# Swaps in a nanobody designed against EthD

The target is the ethyl tert-butyl ether degradation protein EthD from Actinomycetes.

Target sequence: MTNTLLALYNQPKDPAAFDRHYEETHSELGLAFPGLQSFSGTHPDLGADGSPAPYYFVAILTFDDEDALSAALASPAGEAAVADLANFAGAGVTLLHGPTTVYK

Starting nanobody (numbered sequentially, not by an antibody scheme): DVQLVESGGGLVQAGGSLRLSCAASGFTFSDHNMYWGRQAPGKGREWVSGISPRSDDTAYASSVKGRFTISRDNAKNTLYLQMNNLKPEDTALYYCVKVDIDLSSPIIDPSNLAYWGQGTQVTVSS

Structure prediction before any mutation:
Amino acid sequence: MTNTLLALYNQPKDPAAFDRHYEETHSELGLAFPGLQSFSGTHPDLGADGSPAPYYFVAILTFDDEDALSAALASPAGEAAVADLANFAGAGVTLLHGPTTVYK
Amino acid sequence: DVQLVESGGGLVQAGGSLRLSCAASGFTFSDHNMYWGRQAPGKGREWVSGISPRSDDTAYASSVKGRFTISRDNAKNTLYLQMNNLKPEDTALYYCVKVDIDLSSPIIDPSNLAYWGQGTQVTVSS
């Protein structure tokens, strides 16, 4: 069953620096995950009342199954990607993973 | 206590070669991925290369692929970086790195994700 890794990034002190590092460096590390099936991200919109979203950026990575995701995180590429969080995600990040049901 | 001691840096002309070494202690070296990182003057830290415990999986930054070769000797607890065809933009402090990530908790404190050695300076003149 498809497994998804979610990275939920808190609001950074310098959003422009966050975006630059992500685009120029971190995305390349993410693309190097062995067994990666898809990799996308989103900057959530503000609430209709202008309030900020709970997270600044959400990354979404998918793998064929739980074993593929686990192997990817343990690989040299996977560990480097997580360790790179220290370079731009100082405000914190939550990493979630689990099985994915596709409804469409 | 994790200790990572780099050596082999120096001044070299563009096109030249250097071989860096890292002596590792304080953990079971043969059980862990190992990495080289670098930091150029006035720039952030950059990942250079990584290698799996059995050397069957290696990764390189696009800027060094084809020029640098990572290797390890598990019997000697030593990590190596062979750097060929060096360019002025390779000038940096080079670090041996052990990643220390605990994924049992979903909340990641990015301040303690890796051990970095003291570094060895590589300077490439044009």
């Amino acid at each position: 069953m498809t497994n998804t890794l979610l990275a939920l990034y808190n609001q950074p002190k310098d959003p422009a620096a966050f975006d630059r590092h992500y685009e120029e460096t971190h995305s390349e590390l993410g693309l190097a995950f062995p067994g990666l099936q898809s990799f996308s991200g989103t900057h959530p919109d503000l609430g209709a009342d202008g309030s900020p979203a709970p997270y600044y950026f959400v990354a979404i990575l998918t793998f064929d199954d739980e074993d593929a995701l686990s192997a990817a995180l343990a690989s040299p590429a996977g560990e480097a990607a997580v360790a790179d969080l220290a370079n731009f995600a100082g405000a914190g990040v939550t990493l979630l993973h689990g099985p994915t049901t596709v409804y469409k | 206590d994790v200790q990572l001691v780099e050596s082999g840096g120096g001044l070299v002309q563009a096109g030249g070669s250097l071989r860096l070494s890292c002596a590792a202690s304080g953990f079971t070296f043969s059980d862990h991925n190992m990495y080289w990182g670098r930091q150029a003057p006035g720039k952030g830290r950059e990942w250079v290369s990584g290698i799996s415990p059995r050397s069957d999986d290696t990764a390189y930054a696009s800027s060094v692929k084809g020029r640098f070769t990572i290797s390890r000797d598990n019997a000697k607890n030593t990590l190596y970086l062979q750097m060929n065809n060096l360019k002025p933009e390779d000038t940096a402090l080079y670090y041996c790195v052990k990643v220390d990530i605990d994924l049992s908790s979903p909340i990641i404190d990015p301040s303690n994700l890796a051990y970095w050695g003291q570094g060895t300076q590589v300077t490439v003149s044009s």

All structures and binding outcomes here are computed predictions, not measurements.

## I101A/L103N

The first mutant changes CDR3 of the binder, where I101 rests against target E79, V82 and A83, and L103 against target L73. The pair is predicted to be severely damaging, so the starting design remains the parent sequence.

No reliable bound arrangement emerges, leaving no new contacts to inspect. Shortening one hydrophobic side chain and making the other polar probably removes useful packing, but the blame cannot be divided between them.

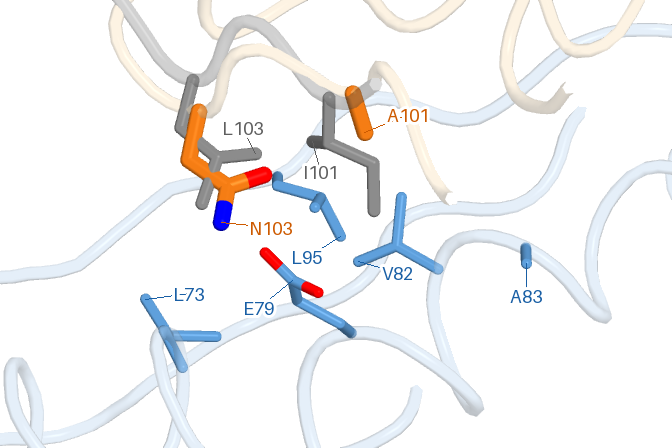
I101A/L103N near target L73, E79, V82, A83 and L95, with old side chains in gray, new ones in orange and target residues in blue. Only one of the repeated predictions is pictured each time, with dashes for its possible hydrogen bonds; a bond that most other predictions lack is treated as absent in the text.

## S52V

Binder S52, in CDR2, sits against target P76. Valine here is also predicted to be highly damaging, and the nanobody again has no convincing placement on the target. One possible reason is that the space beside the proline ring fits serine but not a branched side chain.

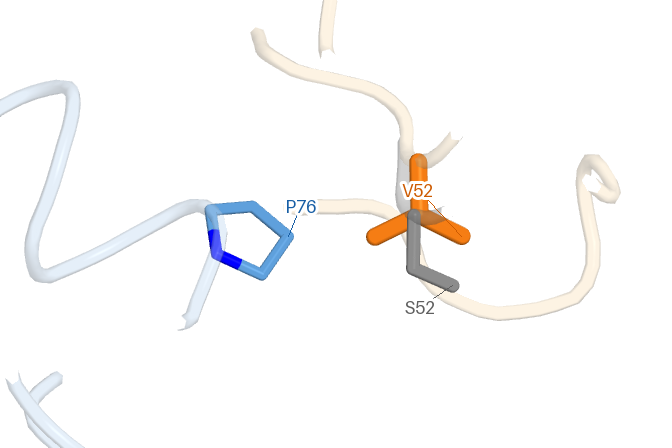
Binder swap S52V beside target P76.

## Y35F

In CDR1, binder Y35 lies against target P76 and A80, and hydrogen bonds to E79 and the P76 backbone. Removing its hydroxyl with Y35F is predicted to be advantageous, and this mutant becomes the parent sequence.

F35 gives up the hydrogen bonds and packs against target P76, E79 and A80. Binder W47 trades target A83 for L29, and binder I101 loses target E79. The ring seems to be what suits this helical surface, and the hydroxyl's bonds may not repay the cost of taking it out of water.

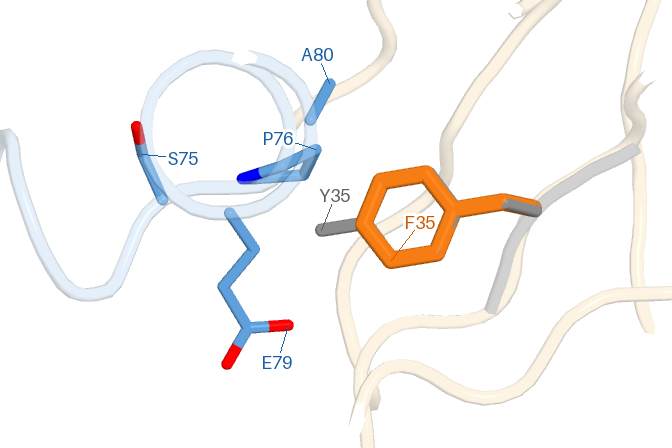
Y35F with target S75, P76, E79 and A80.

## F35P/I107W

This mutant replaces binder F35, which covers target P76, E79 and A80, and binder I107, which only grazes target V93 and T94. The prediction is strongly damaging.

P35 makes no lasting contact, and W107 is as marginal to the interface as the isoleucine was. Losing the ring is a likely cause, and proline may also distort the nanobody's own strand, though neither swap is tested alone.

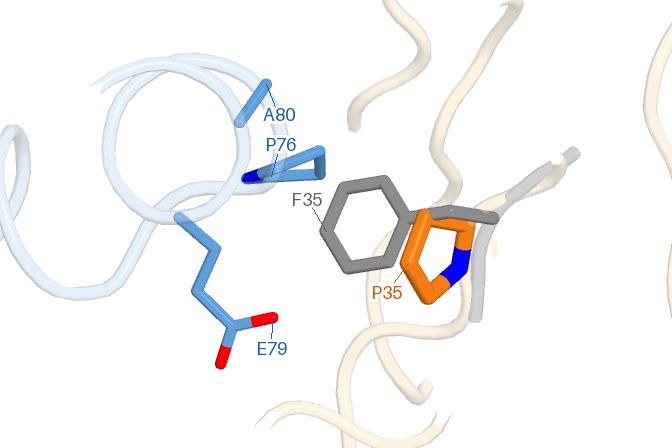
The F35P swap with target P76, E79 and A80.

## L113M

Late in CDR3, binder L113 touches target A83. Methionine is predicted to be tolerated, with little change either way, and the parent sequence keeps leucine.

M113 contacts target V82 instead. Binder I101 regains target E79, while binder L103 loses target L73 and binder P110 loses target G90. A flexible hydrophobic residue of similar size apparently rearranges the packing without improving it.

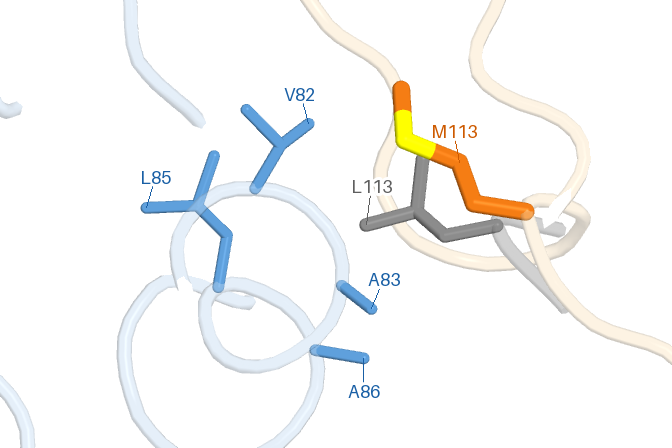
L113M among target V82, A83, L85 and A86.

## L103T

Binder L103, which reaches target L73, becomes threonine. This swap is predicted to be damaging. T103 finds no consistent partner on the target, which suggests that a short, partly polar side chain cannot replace the contact between leucines.

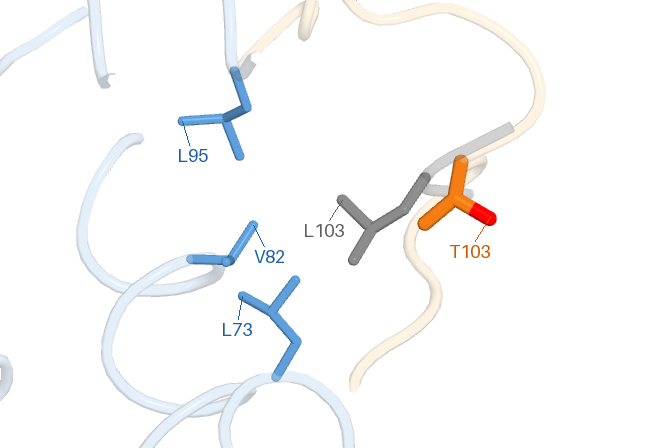
L103T near target L73, V82 and L95.

## F35Y/D57Y

Tyrosine replaces both binder F35, which lies on target P76, E79 and A80, and binder D57, which meets P76 from CDR2. Together the swaps are predicted to be very damaging.

Y35 recovers its hydrogen bonds to target E79 and the P76 backbone, and Y57 still touches P76. Undoing Y35F presumably accounts for part of the loss. Extra bulk at position 57 may add to it, but the contacts do not explain so large a drop.

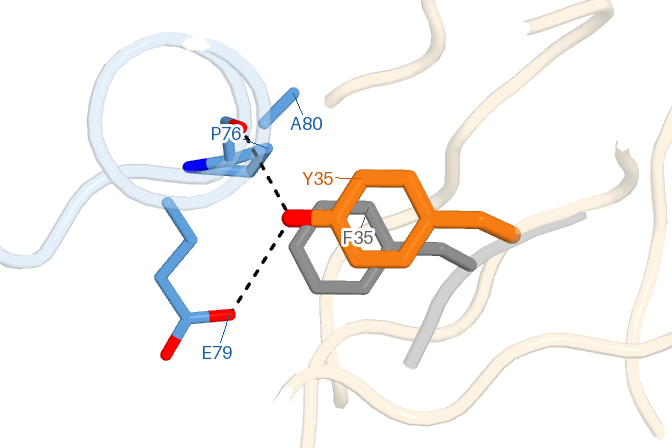
The F35Y swap facing target P76, E79 and A80.

## I108Y

Binder I108, in CDR3, forms a backbone-to-backbone hydrogen bond with target V93 and packs against V93 and L95, both in a strand. Exchanging it for tyrosine is predicted to be severely damaging.

Y108 merely brushes target G92, and binder I107 takes over the bond and packing with V93. Binder P106 loses its backbone bond to target L95, and binder L113 leaves target A83. The loop appears to slip along the strand, perhaps because the ring does not fit where isoleucine did.

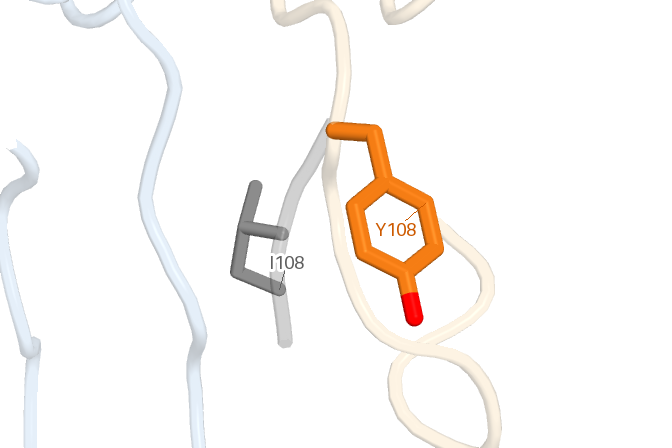
I108Y, with the old binder overlaid on the new pose and no target residue close enough to draw.

## I101P

In the parent sequence, binder I101 contacts target V82 and A83. Proline at this position comes out as damaging in the prediction.

P101 keeps only V82. Binder L103 loses target L73, although binder L113 picks up target V82 and L85. Proline's shorter reach and restricted backbone probably reshape this part of CDR3.

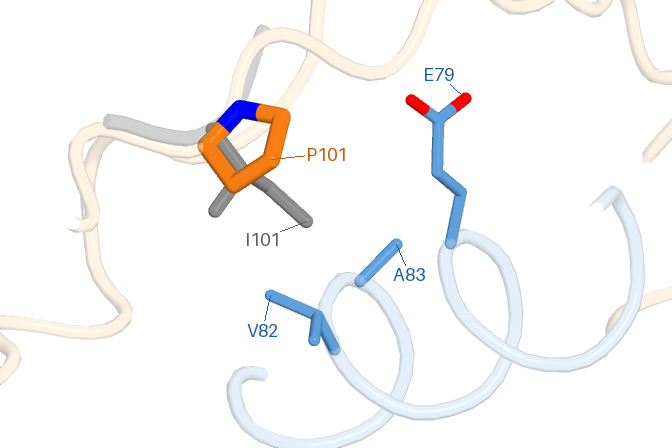
I101P beside target E79, V82 and A83.

## F35T

Threonine replaces the binder F35 ring that spans target P76, E79 and A80. The predicted effect is damaging. Like proline before it, T35 has no stable contact with the target, supporting the idea that this position needs a ring's reach.

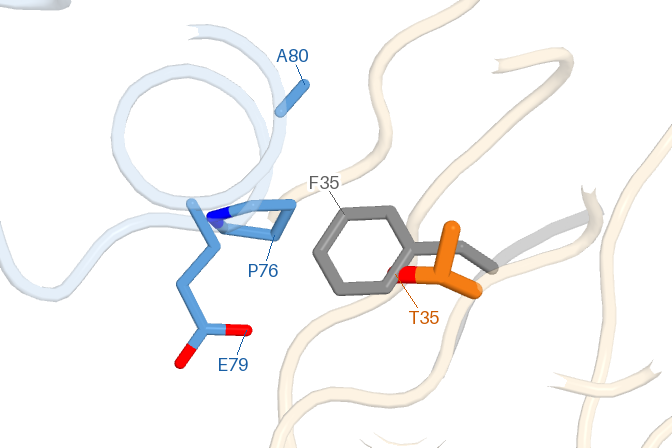
F35T with target P76, E79 and A80.

## I108N

Here asparagine replaces binder I108, which bonds to the backbone of target V93 and rests on V93 and L95. The mutant is predicted to be damaging.

N108 only skims target G90 and G92, and binder I107 again takes over target V93. The bond from binder P106 to target L95 disappears, and binder V99 and L113 lose target A83, though binder I101 regains target E79. A small polar residue shifts the loop much as tyrosine does, so isoleucine's aliphatic shape probably holds the backbone pairing in place.

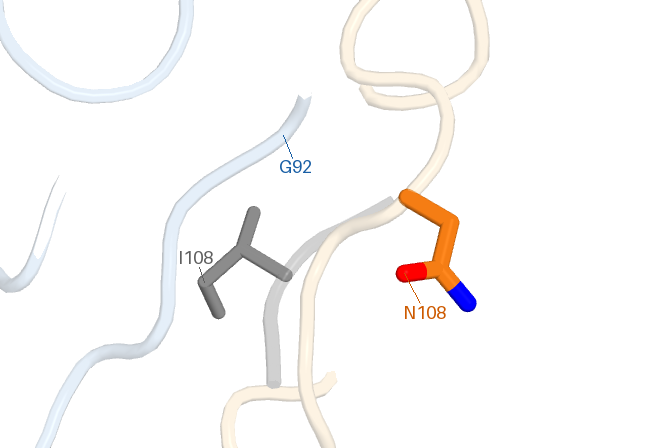
I108N near target G92, with the old binder overlaid on the new pose.

## V99A

Binder V99, early in CDR3, touches target E79 and A83. Trimming it to alanine is predicted to be tolerated but brings no clear gain, so valine stays.

A99 keeps E79 and loses A83, while binder I101 also comes into contact with E79. The valine's methyl groups seem to contribute little, or that neighbour makes up for them.

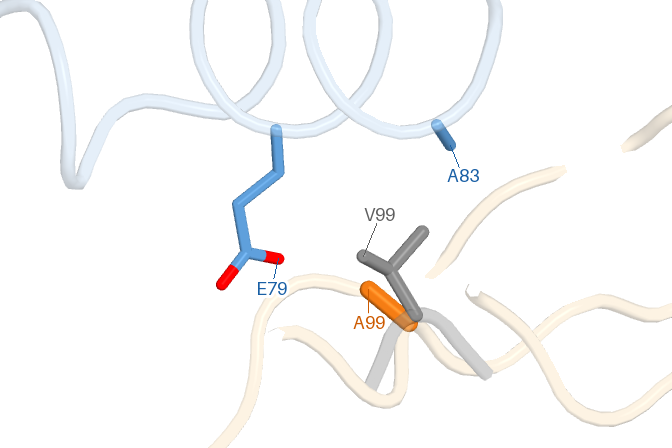
V99A next to target E79 and A83.

## F35Y/I101V

This mutant restores the hydroxyl to binder F35, which sits on target P76, E79 and A80, and shortens binder I101, which sits on target V82 and A83. The combination is predicted to be damaging.

Y35 hydrogen bonds to target E79 and the P76 backbone once more. V101 holds V82 but not A83, which binder W47 now touches. The result fits the earlier preference for phenylalanine, so the valine's own cost is unclear.

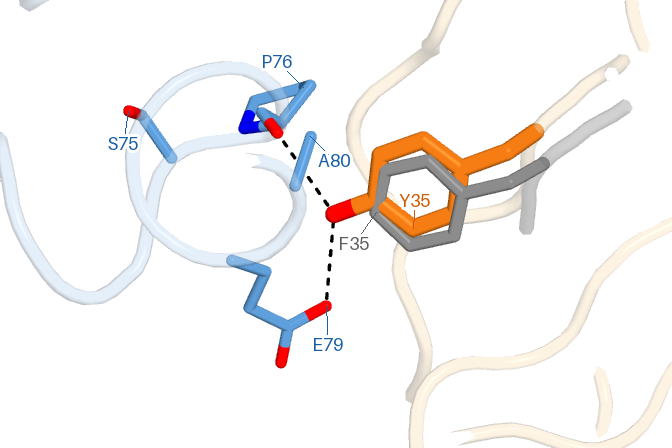
The F35Y swap with target S75, P76, E79 and A80.

## I101V/I108R

Binder I101, against target V82 and A83, becomes valine, while binder I108, against target V93 and L95, becomes arginine. This pair is predicted to be damaging too.

V101 retains only V82, which binder L103 also reaches, and R108 makes just glancing contact with target G90, A91 and G92. Binder I107 again pairs with target V93, binder P106 loses its bond to target L95, and binder V99 and L113 come off target A83. The recurring slip points to a charged residue being unsuited to this hydrophobic site, though I101V may contribute.

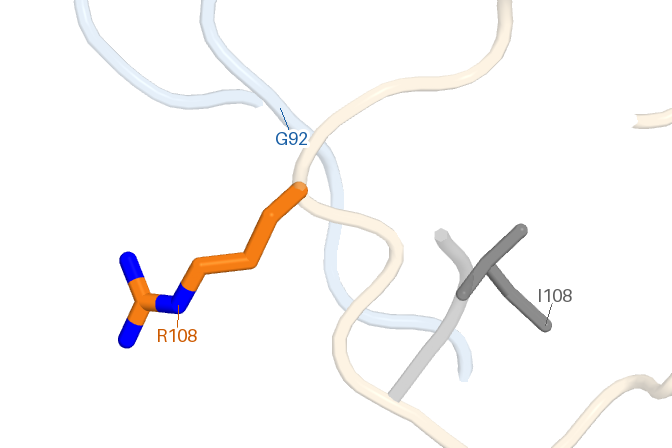
The I108R swap near target G92, with the old binder overlaid on the new pose.

## R54G/P110T

Binder R54, in CDR2, has no persistent target contact, while binder P110, in CDR3, lies against target L85, A89 and G90. Changing them to glycine and threonine is predicted to be advantageous, and both swaps enter the parent sequence.

G54 also stays off the target. T110 packs against target L85 and A86, and binder I101 regains target E79. Replacing proline may let CDR3 settle against the helix, or glycine may relax CDR2. Neither swap can be credited alone.

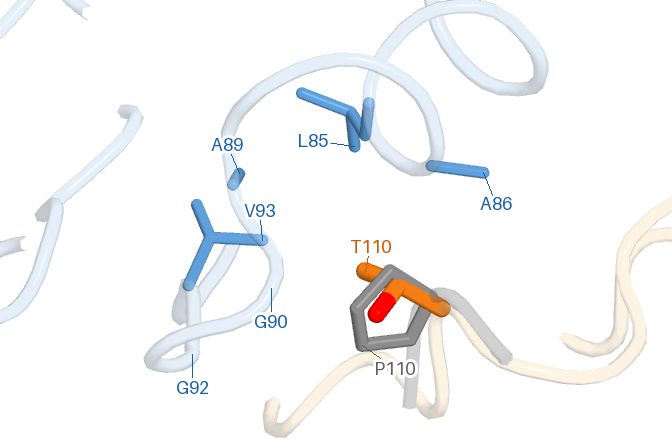
The P110T swap among target L85, A86, A89, G90, G92 and V93.

## D57E/T110V

Binder D57, on target P76, is lengthened to glutamate, and binder T110, on target L85 and A86, becomes valine. The pair is predicted to be tolerated, about level with the parent sequence, and is not carried forward.

Both new residues keep the same partners. Valine has nearly the shape of threonine, so the hydroxyl at position 110 is probably dispensable.

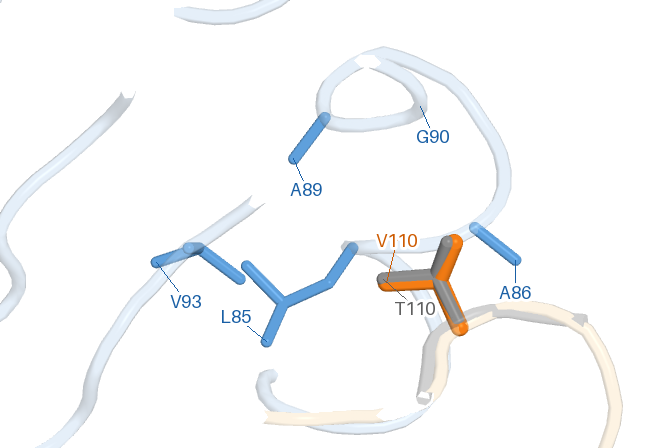
The T110V swap with target L85, A86, A89, G90 and V93.

## A59F

Binder A59, in CDR2, makes no sustained contact with the target. Phenylalanine here is predicted to be advantageous and joins the parent sequence.

F59 packs against target L29, P76, A77 and A80. Binder W47 gains a hydrogen bond to target D84 and binder L103 reaches target V82, while binder F35 loses target E79. The ring probably covers a hydrophobic patch between helices that alanine is too short to reach.

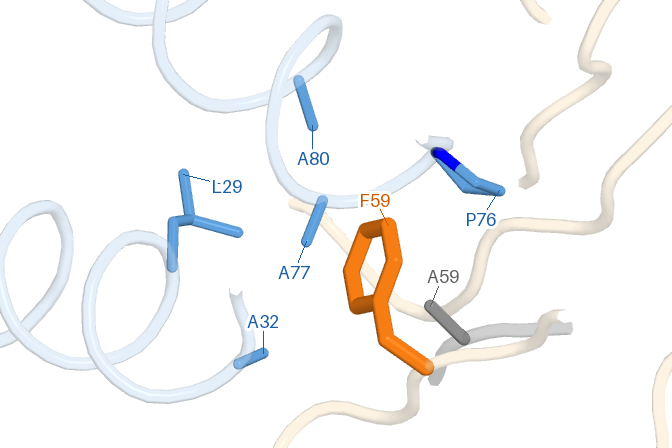
A59F with target L29, A32, P76, A77 and A80.

## Y35F/R54G/A59F/P110T together

The best design overall carries these swaps, which together are predicted to be highly advantageous compared with the start, and its interface is modelled with confidence.

Final sequence: DVQLVESGGGLVQAGGSLRLSCAASGFTFSDHNMFWGRQAPGKGREWVSGISPGSDDTFYASSVKGRFTISRDNAKNTLYLQMNNLKPEDTALYYCVKVDIDLSSPIIDTSNLAYWGQGTQVTVSS

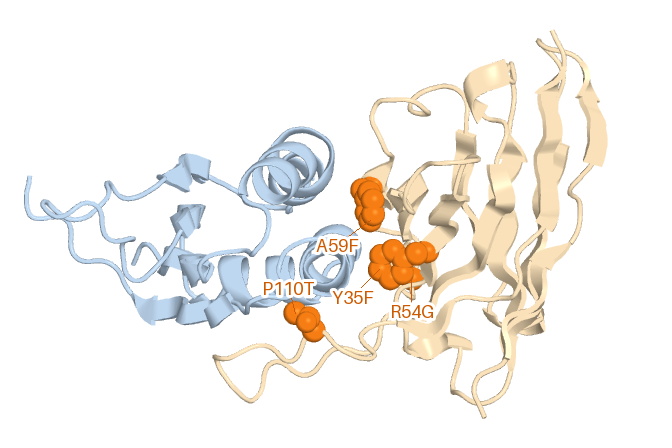
The whole final complex, with the target in pale blue, the binder in pale orange and side chains that differ from the start as orange spheres.

## What EthD wants from a binder

The predictions favor hydrophobic coverage of the helical surface around target L29, P76 and A80, supplied by phenylalanine at binder positions 35 and 59. In CDR3 they favor keeping I101 and L103, long aliphatic residues that reach target V82 and L73. They also favor binder I108 against target V93 and L95, where it appears to secure the loop's backbone pairing with the target strand.

Binder G54 and T110 are favored as a pair. There is some latitude elsewhere, since V99A, L113M and D57E/T110V make little predicted difference.

On the binder, the predictions argue against tyrosine or short side chains at 35, valine in place of the small S52, proline at 101, short polar residues at 103, and tyrosine, asparagine or probably arginine at 108. Overall they favor well-fitted nonpolar packing, even where it costs side-chain hydrogen bonds, as it does at position 35.